Substitutions in a minibinder for a cubilin CUB domain

The starting design is an 80-residue, three-helix minibinder that rests its first two helices against the strands and loops of a CUB domain from the Drosophila melanogaster cubilin homolog.

Target sequence: CMEELRGTFGFFQSPNYPKMYPNNLECYWLITVEQDSAIELTINNIDLEDSPNCTKDALTVSNHKNSVEVHERHCGSTTKLVITSSGHRLHVRFISDNSHNGLGFEATYRTV

Starting binder sequence: SRAEMERAGADLEAKLEELAEQIRITPLSEAVEAELSRRVDSILRDINEVGQRPGDFAGVDRILAKIDESLAYVARNRLN

Folding the sequences together gives this model.
Amino acid sequence: CMEELRGTFGFFQSPNYPKMYPNNLECYWLITVEQDSAIELTINNIDLEDSPNCTKDALTVSNHKNSVEVHERHCGSTTKLVITSSGHRLHVRFISDNSHNGLGFEATYRTV
Amino acid sequence: SRAEMERAGADLEAKLEELAEQIRITPLSEAVEAELSRRVDSILRDINEVGQRPGDFAGVDRILAKIDESLAYVARNRLN
């Protein structure tokens, strides 16, 4: 799945949330707000397959699509993650492998 | 106003959380889950459109109604 989000606030979630996400996903959300503003991204109820260095299922947040610099990379279980961007764009990537799925995540963002 | 839109966003978030919880805890058929997935996708798209149009409170009210309709759908289709 791939989506561009351009509102002053917005919502997104893993496929099938709150049920288990499918295998072999590669999903992208590109968040863009007003150029002179930043983004506060809140990701709730993270429940992903855990692995060393998150090499199986992973949720990544970065400033640029396909950036080698990654702000956050997550797997396993976390109740809440809050990320504030350095600019007016954030790229969120969600990957699942072919086994051992979790319940996924839900996320909101707002302009700050 | 900004405060009114933040409250609208909070109201939408709270209702979506309620819907997600009901979908999670309610025994439902595969067909009903597929329909709910479609309805949630539509609701998320509508929320994101409202986020692009500050002050569309009629749109917020329509989305809240769609969430309420989905909650009723979950209740009607509960498996025993």
């Amino acid at each position: 799945c791939m989506e561009e989000l351009r509102g002053t606030f917005g919502f997104f979630q893993s496929p099938n949330y709150p049920k288990m996400y499918p295998n072999n996903l590669e999903c992208y959300w590109l968040i863009t707000v007003e150029q002179d503003s930043a983004i506060e991204l809140t990701i709730n109820n993270i429940d992903l397959e855990d692995s060393p260095n998150c090499t199986k299922d992973a949720l990544t947040v970065s400033n640029h699509k396909n950036s080698v610099e990654v702000h956050e990379r997550h797997c396993g279980s976390t109740t809440k993650l809050v990320i504030t961007s350095s600019g007016h764009r954030l790229h969120v990537r969600f990957i699942s492998d072919n086994s051992h799925n979790g319940l996924g995540f839900e996320a909101t963002y707002r302009t700050v | 106003s900004r405060a009114e839109m933040e409250r609208a966003g909070a109201d939408l978030e709270a209702k979506l959380e309620e819907l997600a919880e009901q979908i999670r805890i309610t025994p439902l058929s595969e067909a009903v889950e597929a329909e709910l997935s479609r309805r949630v996708d539509s609701i998320l798209r509508d929320i994101n459109e409202v986020g692009q149009r500050p002050g569309d409170f009629a749109g917020v009210d329509r989305i809240l109604a769609k969430i309420d309709e989905s909650l009723a759908y979950v209740a009607r289709n509960r498996l025993n």

On binder helix 1, M5, L12, E13 and L16 lie over target F9, F11 and T108, while A20, I23 and R24 gather around target P18. On helix 2, E33 pairs with target K19, L44, I47 and N48 meet the strand bearing target F11, and G51 and Q52 sit by target T8 and G7. All structures and binding changes described here are a computational model's predictions, not experimental observations. Each variant is made from, and compared with, the best design so far, called the template.

1. Problem: Binder E17 sits near the like-charged target E106, and binder L44 touches target F11 and Q13. What does E17->R + L44->I do? Solution: Predicted affinity rises sharply, and this variant becomes the template. R17 forms a salt bridge with target E106, while I44 keeps the leucine's partners. Turning repulsion into attraction is a plausible cause, although the effects of the two substitutions cannot be separated.

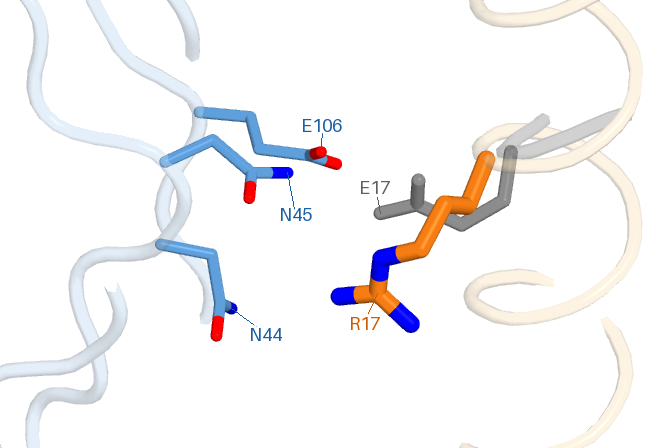
E17->R beside target N44, N45 and E106, with the old side chain gray, the new one orange and target residues blue. Dashes in these pictures mark polar contacts in a single prediction; the text goes by what most predictions agree on, which may be fewer bonds.

2. Problem: In the template, binder R2 hydrogen-bonds to the backbone of target T111. How does R2->V fare? Solution: It is predicted to impair binding. V2 instead meets target K19, at the other end of the site, which suggests that the binder sits differently. Valine's side chain cannot donate a hydrogen bond, so helix 1 may have lost a tether.

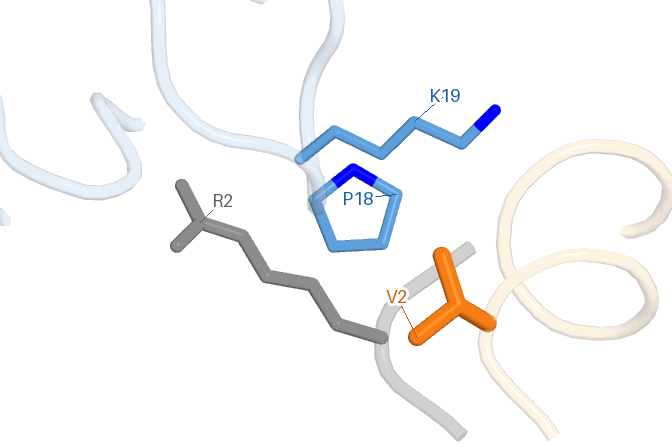
R2->V with target P18 and K19, the old binder superimposed on the new pose.

3. Problem: Binder E33 forms a salt bridge with target K19, and binder Q52 rests against target G7. What follows from E33->R + Q52->R? Solution: The modelled interface deteriorates. R33 has no lasting partner, and R52 only grazes target G7. Binder E30 takes over the bridge to K19, but binder R17 and A20 lose target E106 and Y17, respectively. Positive charge near a lysine may be unfavorable, though either substitution could be responsible.

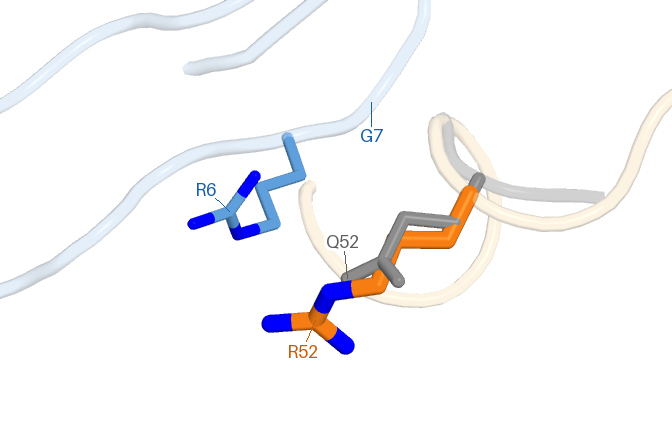
Q52->R beside target R6 and G7.

4. Problem: Binder L16, in helix 1, lies against target F11. What is the effect of L16->F? Solution: The predicted effect is negative. F16 still touches target F11, and binder E13 and R17 gain hydrogen bonds to target T108 and N44, but binder A20 loses target Y17. The larger, rigid ring perhaps shifts how the helix lies.

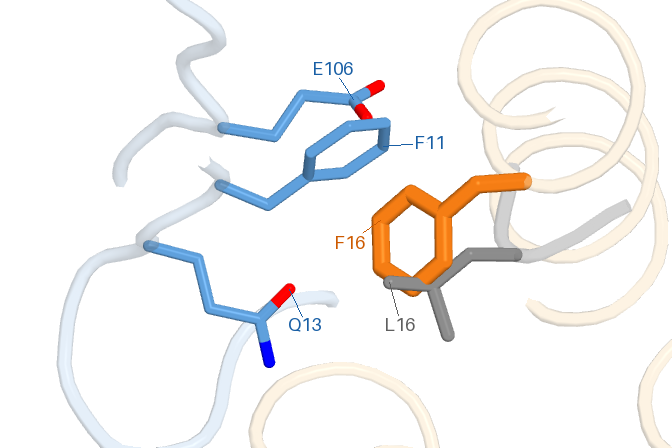
L16->F with target F11, Q13 and E106.

5. Problem: The small binder residue A20 touches Y17 and P18 in a target loop. What happens with A20->I? Solution: Predicted affinity is essentially unchanged, and the template stays. I20 keeps those neighbors and also reaches target F11. The cost of fitting a side chain that branches next to the backbone may offset the added hydrophobic contact.

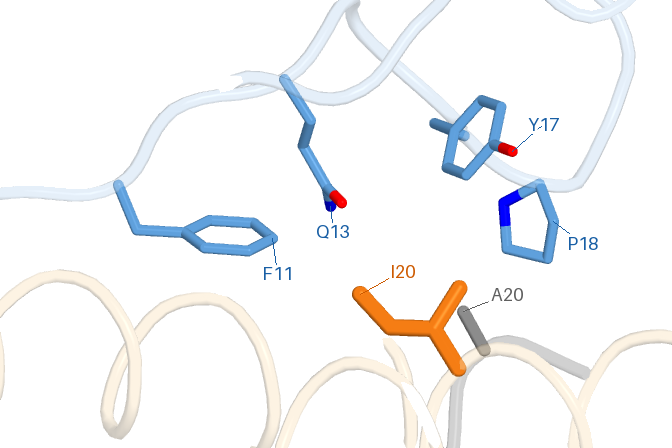
A20->I among target F11, Q13, Y17 and P18.

6. Problem: Binder R17 pairs with target E106, while binder I23 touches target P18 and hydrogen-bonds through its backbone to target K19. How does R17->Y + I23->E compare? Solution: Predicted affinity falls steeply. The binder adopts another pose, with Y17 lacking a stable contact and E23 just brushing target T8. Removing a salt bridge while putting charge into a hydrophobic contact probably unseats helix 1.

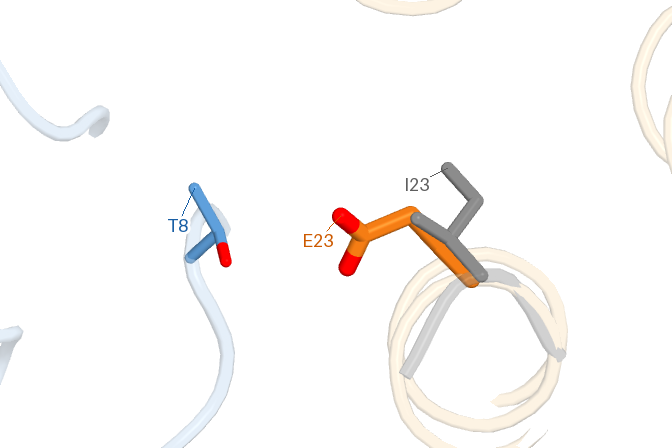
I23->E with target T8, the old binder superimposed on the new pose.

7. Problem: Binder R24, near the end of helix 1, leans on target P18. What does R24->M do? Solution: It is expected to hurt. M24 still touches P18, so the contacts do not explain the result. Arginine's charge or polar tip may matter at this edge of the site.

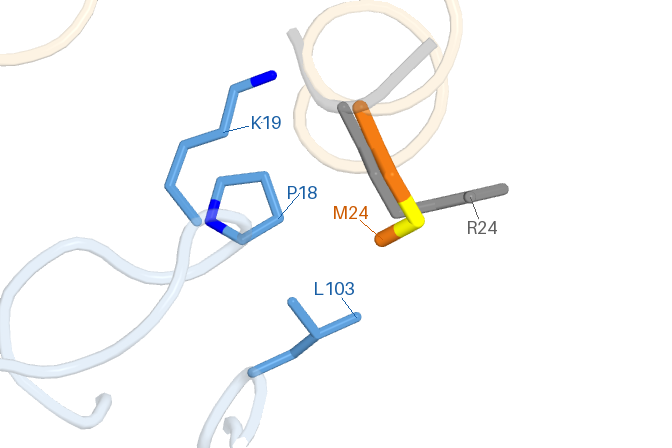
R24->M near target P18, K19 and L103.

8. Problem: Binder E13 touches target T108, and binder T26, in a loop, has no regular target partner. What comes of E13->R + T26->S? Solution: The modelled interface deteriorates badly. R13 still meets T108, S26 skims target K19, and binder Q52 loses target G7. A long cationic side chain may be unwelcome near target R110, but the loop substitution could also contribute.

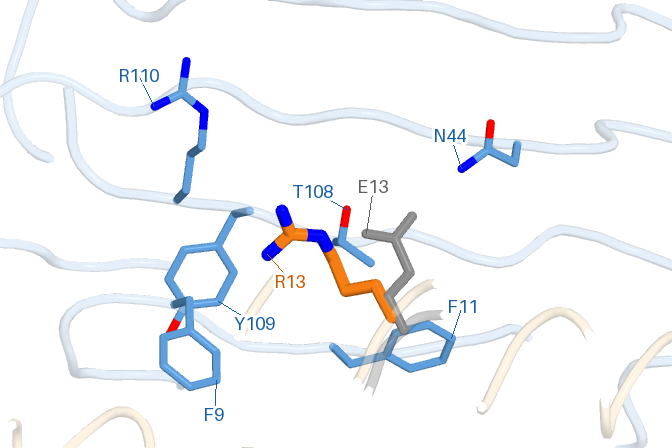
E13->R with target F9, F11, N44, T108, Y109 and R110.

9. Problem: Binder Y73, in helix 3, makes no sustained contact with the target. How does Y73->F fare? Solution: The predicted effect is neutral, and the substitution is not kept. F73 also stays out of the interface, so the missing hydroxyl presumably matters little there.

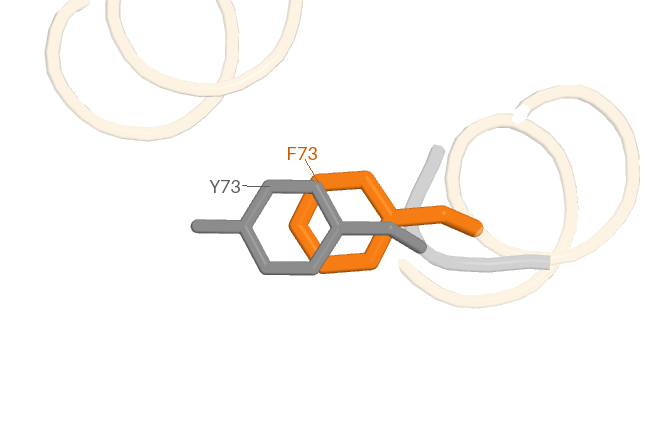
Y73->F, with no target residue near enough to be drawn.

10. Problem: Binder G51 shares a backbone-to-backbone hydrogen bond with target T8. What is the effect of G51->N? Solution: It is predicted to impair binding severely. N51 touches target F9 and bonds to its backbone, replacing the link to T8, while binder A20 and Q52 lose target Y17 and G7. Having no side chain probably lets glycine bring the two backbones close together.

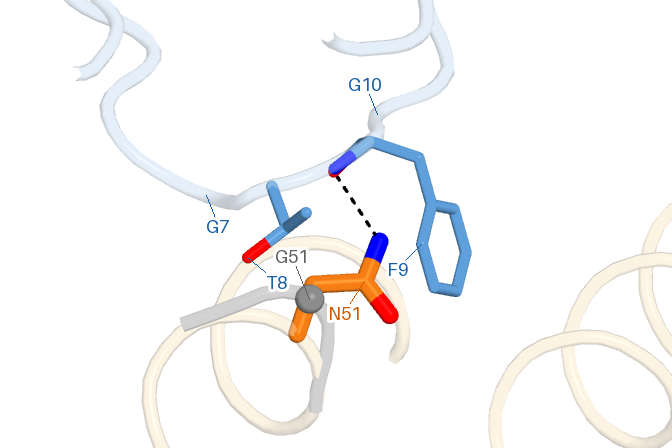
G51->N beside target G7, T8, F9 and G10.

11. Problem: Binder I44, in helix 2, sits against target F11 and Q13. What happens with I44->R? Solution: The predicted effect is strongly negative. R44 keeps F11 and gains a salt bridge with target E3, but leaves Q13, and the bridge from binder R17 to target E106 disappears. The new ion pair apparently cannot repay the loss of a compact hydrophobic fit and an existing bridge.

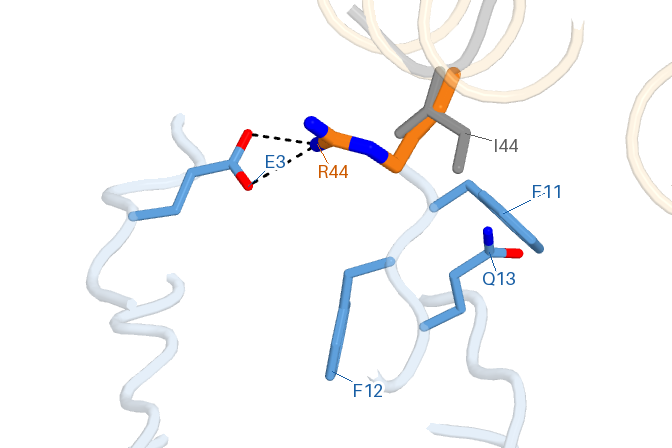
I44->R with target E3, F11, F12 and Q13.

12. Problem: Binder I44 contacts target F11 and Q13, and binder G51 bonds to the backbone of target T8. What follows from I44->L + G51->Y? Solution: Predicted affinity falls greatly. The binder cannot be placed reliably, so its contacts are unknown. Leucine is compatible with the starting pose, making the bulky tyrosine the likelier cause, in keeping with G51->N, though this variant does not isolate it.

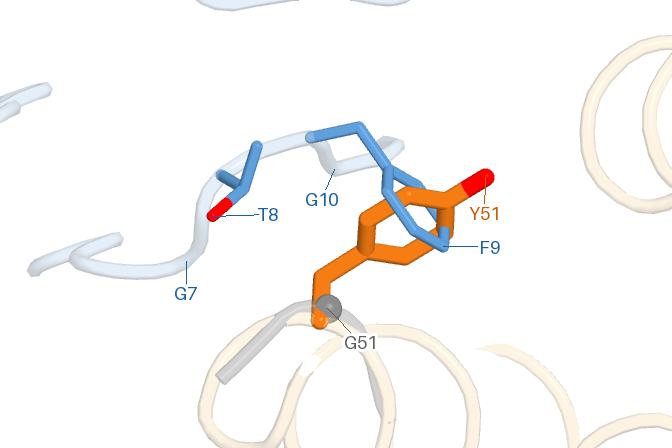
G51->Y with target G7, T8, F9 and G10, the variant superimposed on the earlier design's pose.

13. Problem: Binder N48 hydrogen-bonds to the backbone of target F11. What does N48->Y do? Solution: It is expected to hurt a great deal. No trustworthy bound arrangement emerges. A short amide is well suited to bonding with a strand's backbone, and a large ring probably neither fits nor reproduces that geometry.

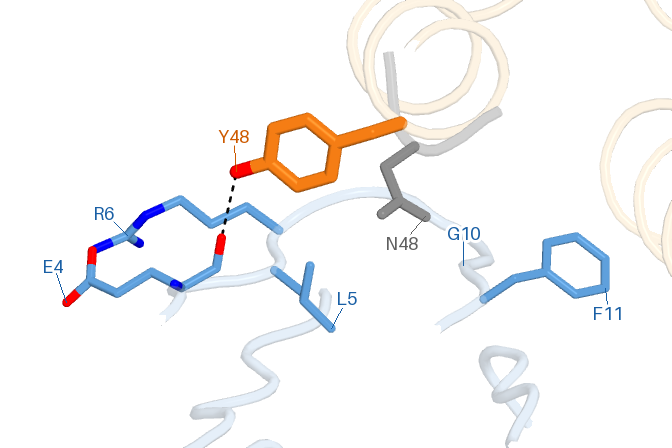
N48->Y with target E4, L5, R6, G10 and F11.

14. Problem: Binder I44 spans target F11 and Q13. How does I44->V compare? Solution: The modelled interface deteriorates. V44 retains F11 but no longer reaches Q13. Valine is one carbon smaller, which suggests that this position needs sufficient length as well as hydrophobicity.

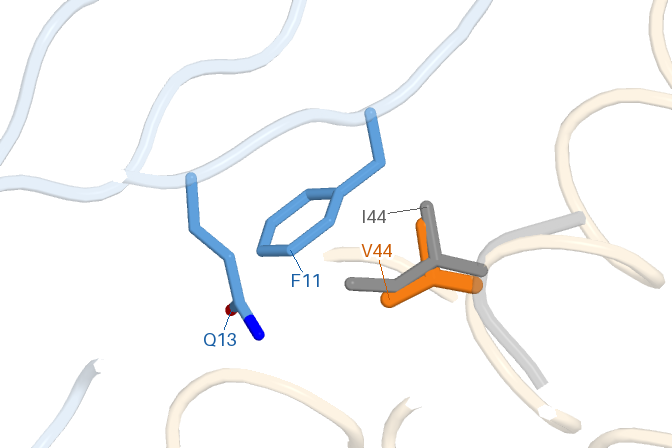
I44->V beside target F11 and Q13.

15. Problem: Binder E13 lies against T108 on a target strand. What is the effect of E13->A? Solution: It is predicted to improve binding, and the variant becomes the template. A13 touches target F11 as well as T108. Alanine favors helices and may avoid the cost of partly burying a long, charged side chain, a reading that also fits the variant containing R13.

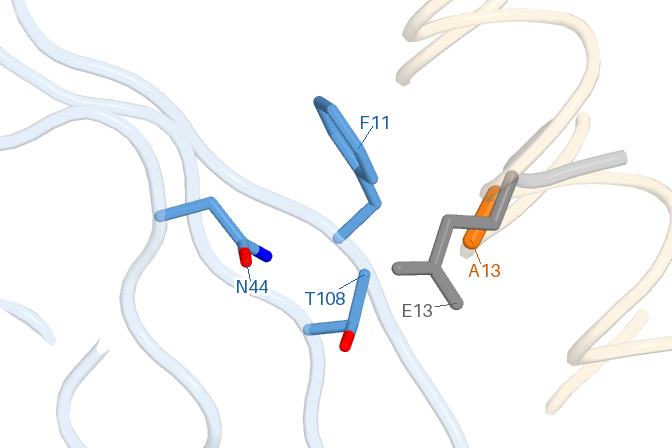
E13->A with target F11, N44 and T108.

16. Problem: Binder A20 rests on target Y17 and P18. What happens with A20->L? Solution: The modelled interface improves, and L20 joins the template. It contacts target F11, Y17 and E106, giving up P18, while binder N48 loses its contact with target L5. Leucine branches farther from the backbone than isoleucine and may fill this space more comfortably, although I20 was assessed in a template without A13.

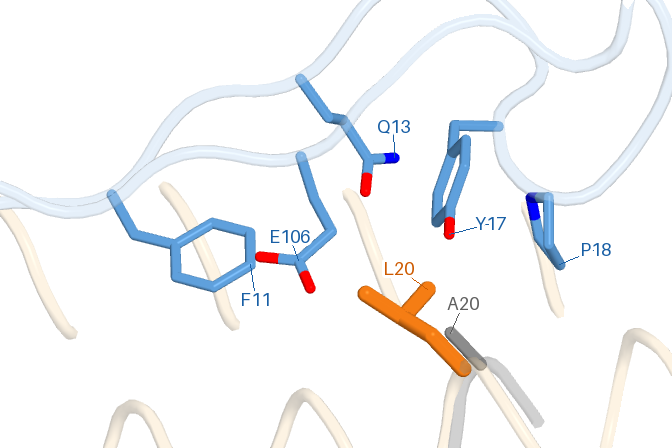
A20->L among target F11, Q13, Y17, P18 and E106.

17. Problem: Binder E33 lies along target K19 and forms a salt bridge with it. How does E33->Q fare? Solution: Predicted affinity holds about level, and the template keeps E33. The neutral Q33 makes only glancing contact with K19. This peripheral bridge seems to add little, perhaps because water competes for both charges.

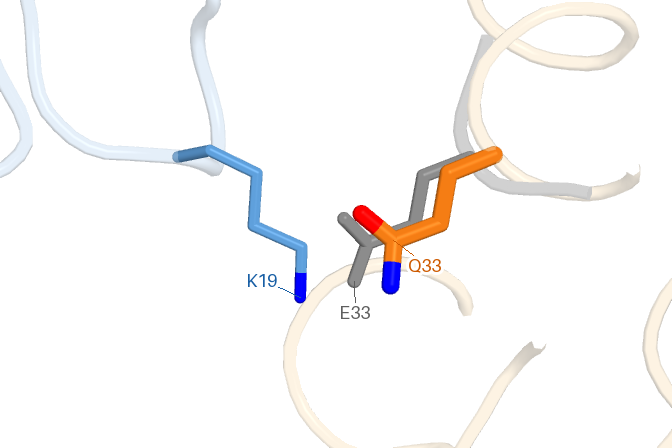
E33->Q beside target K19.

18. Problem: Binder R24 touches target P18, and binder N48 bonds to the backbone of target F11. What comes of R24->P + N48->K? Solution: The pair is predicted to impair binding greatly. P24 still meets P18, K48 trades the backbone bond for a salt bridge with target E3, and binder Q52 loses target G7. Proline may distort the end of helix 1 and lysine may remove an anchor from helix 2, but their shares are unknown.

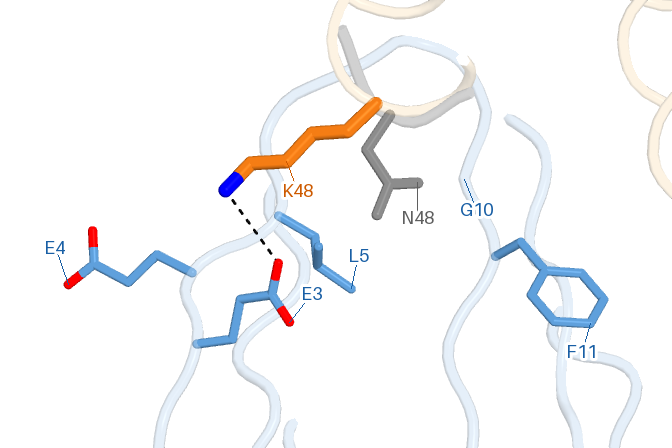
N48->K with target E3, E4, L5, G10 and F11.

The best design overall is variant 16, which carries E13->A + E17->R + A20->L + L44->I. Its predicted binding is far better than that of the start, and its interface is modelled with confidence.

Final binder sequence: SRAEMERAGADLAAKLRELLEQIRITPLSEAVEAELSRRVDSIIRDINEVGQRPGDFAGVDRILAKIDESLAYVARNRLN

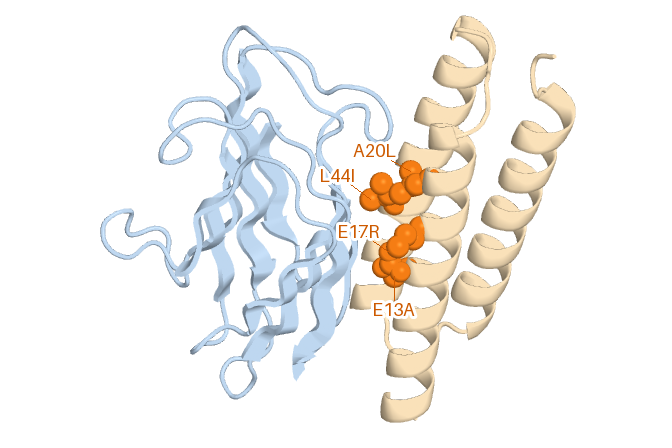
The whole final complex, with the target pale blue, the binder pale orange and the side chains that differ from the start as orange spheres.

Against this target, the predictions favor a well-fitted, nonaromatic hydrophobic surface: binder M5 and I47 over target F9, and binder L16, L20 and I44 around target F11. Shape matters, with leucine preferred to phenylalanine at binder position 16, leucine to alanine at 20, isoleucine to valine or arginine at 44, and alanine to glutamate at 13.

Around that patch, they favor binder G51 and N48 for hydrogen bonds to the backbone of target T8 and F11, a positive R17 opposite target E106, and I23 and R24 against target P18. Arginine is also preferred to valine at binder position 2, whereas positions 33 and 73 tolerate conservative substitutions. The predictions argue most strongly against adding a side chain at binder position 51, putting a bulky ring at 48, or giving up a hydrophobic fit or backbone hydrogen bond for a salt bridge with target E3.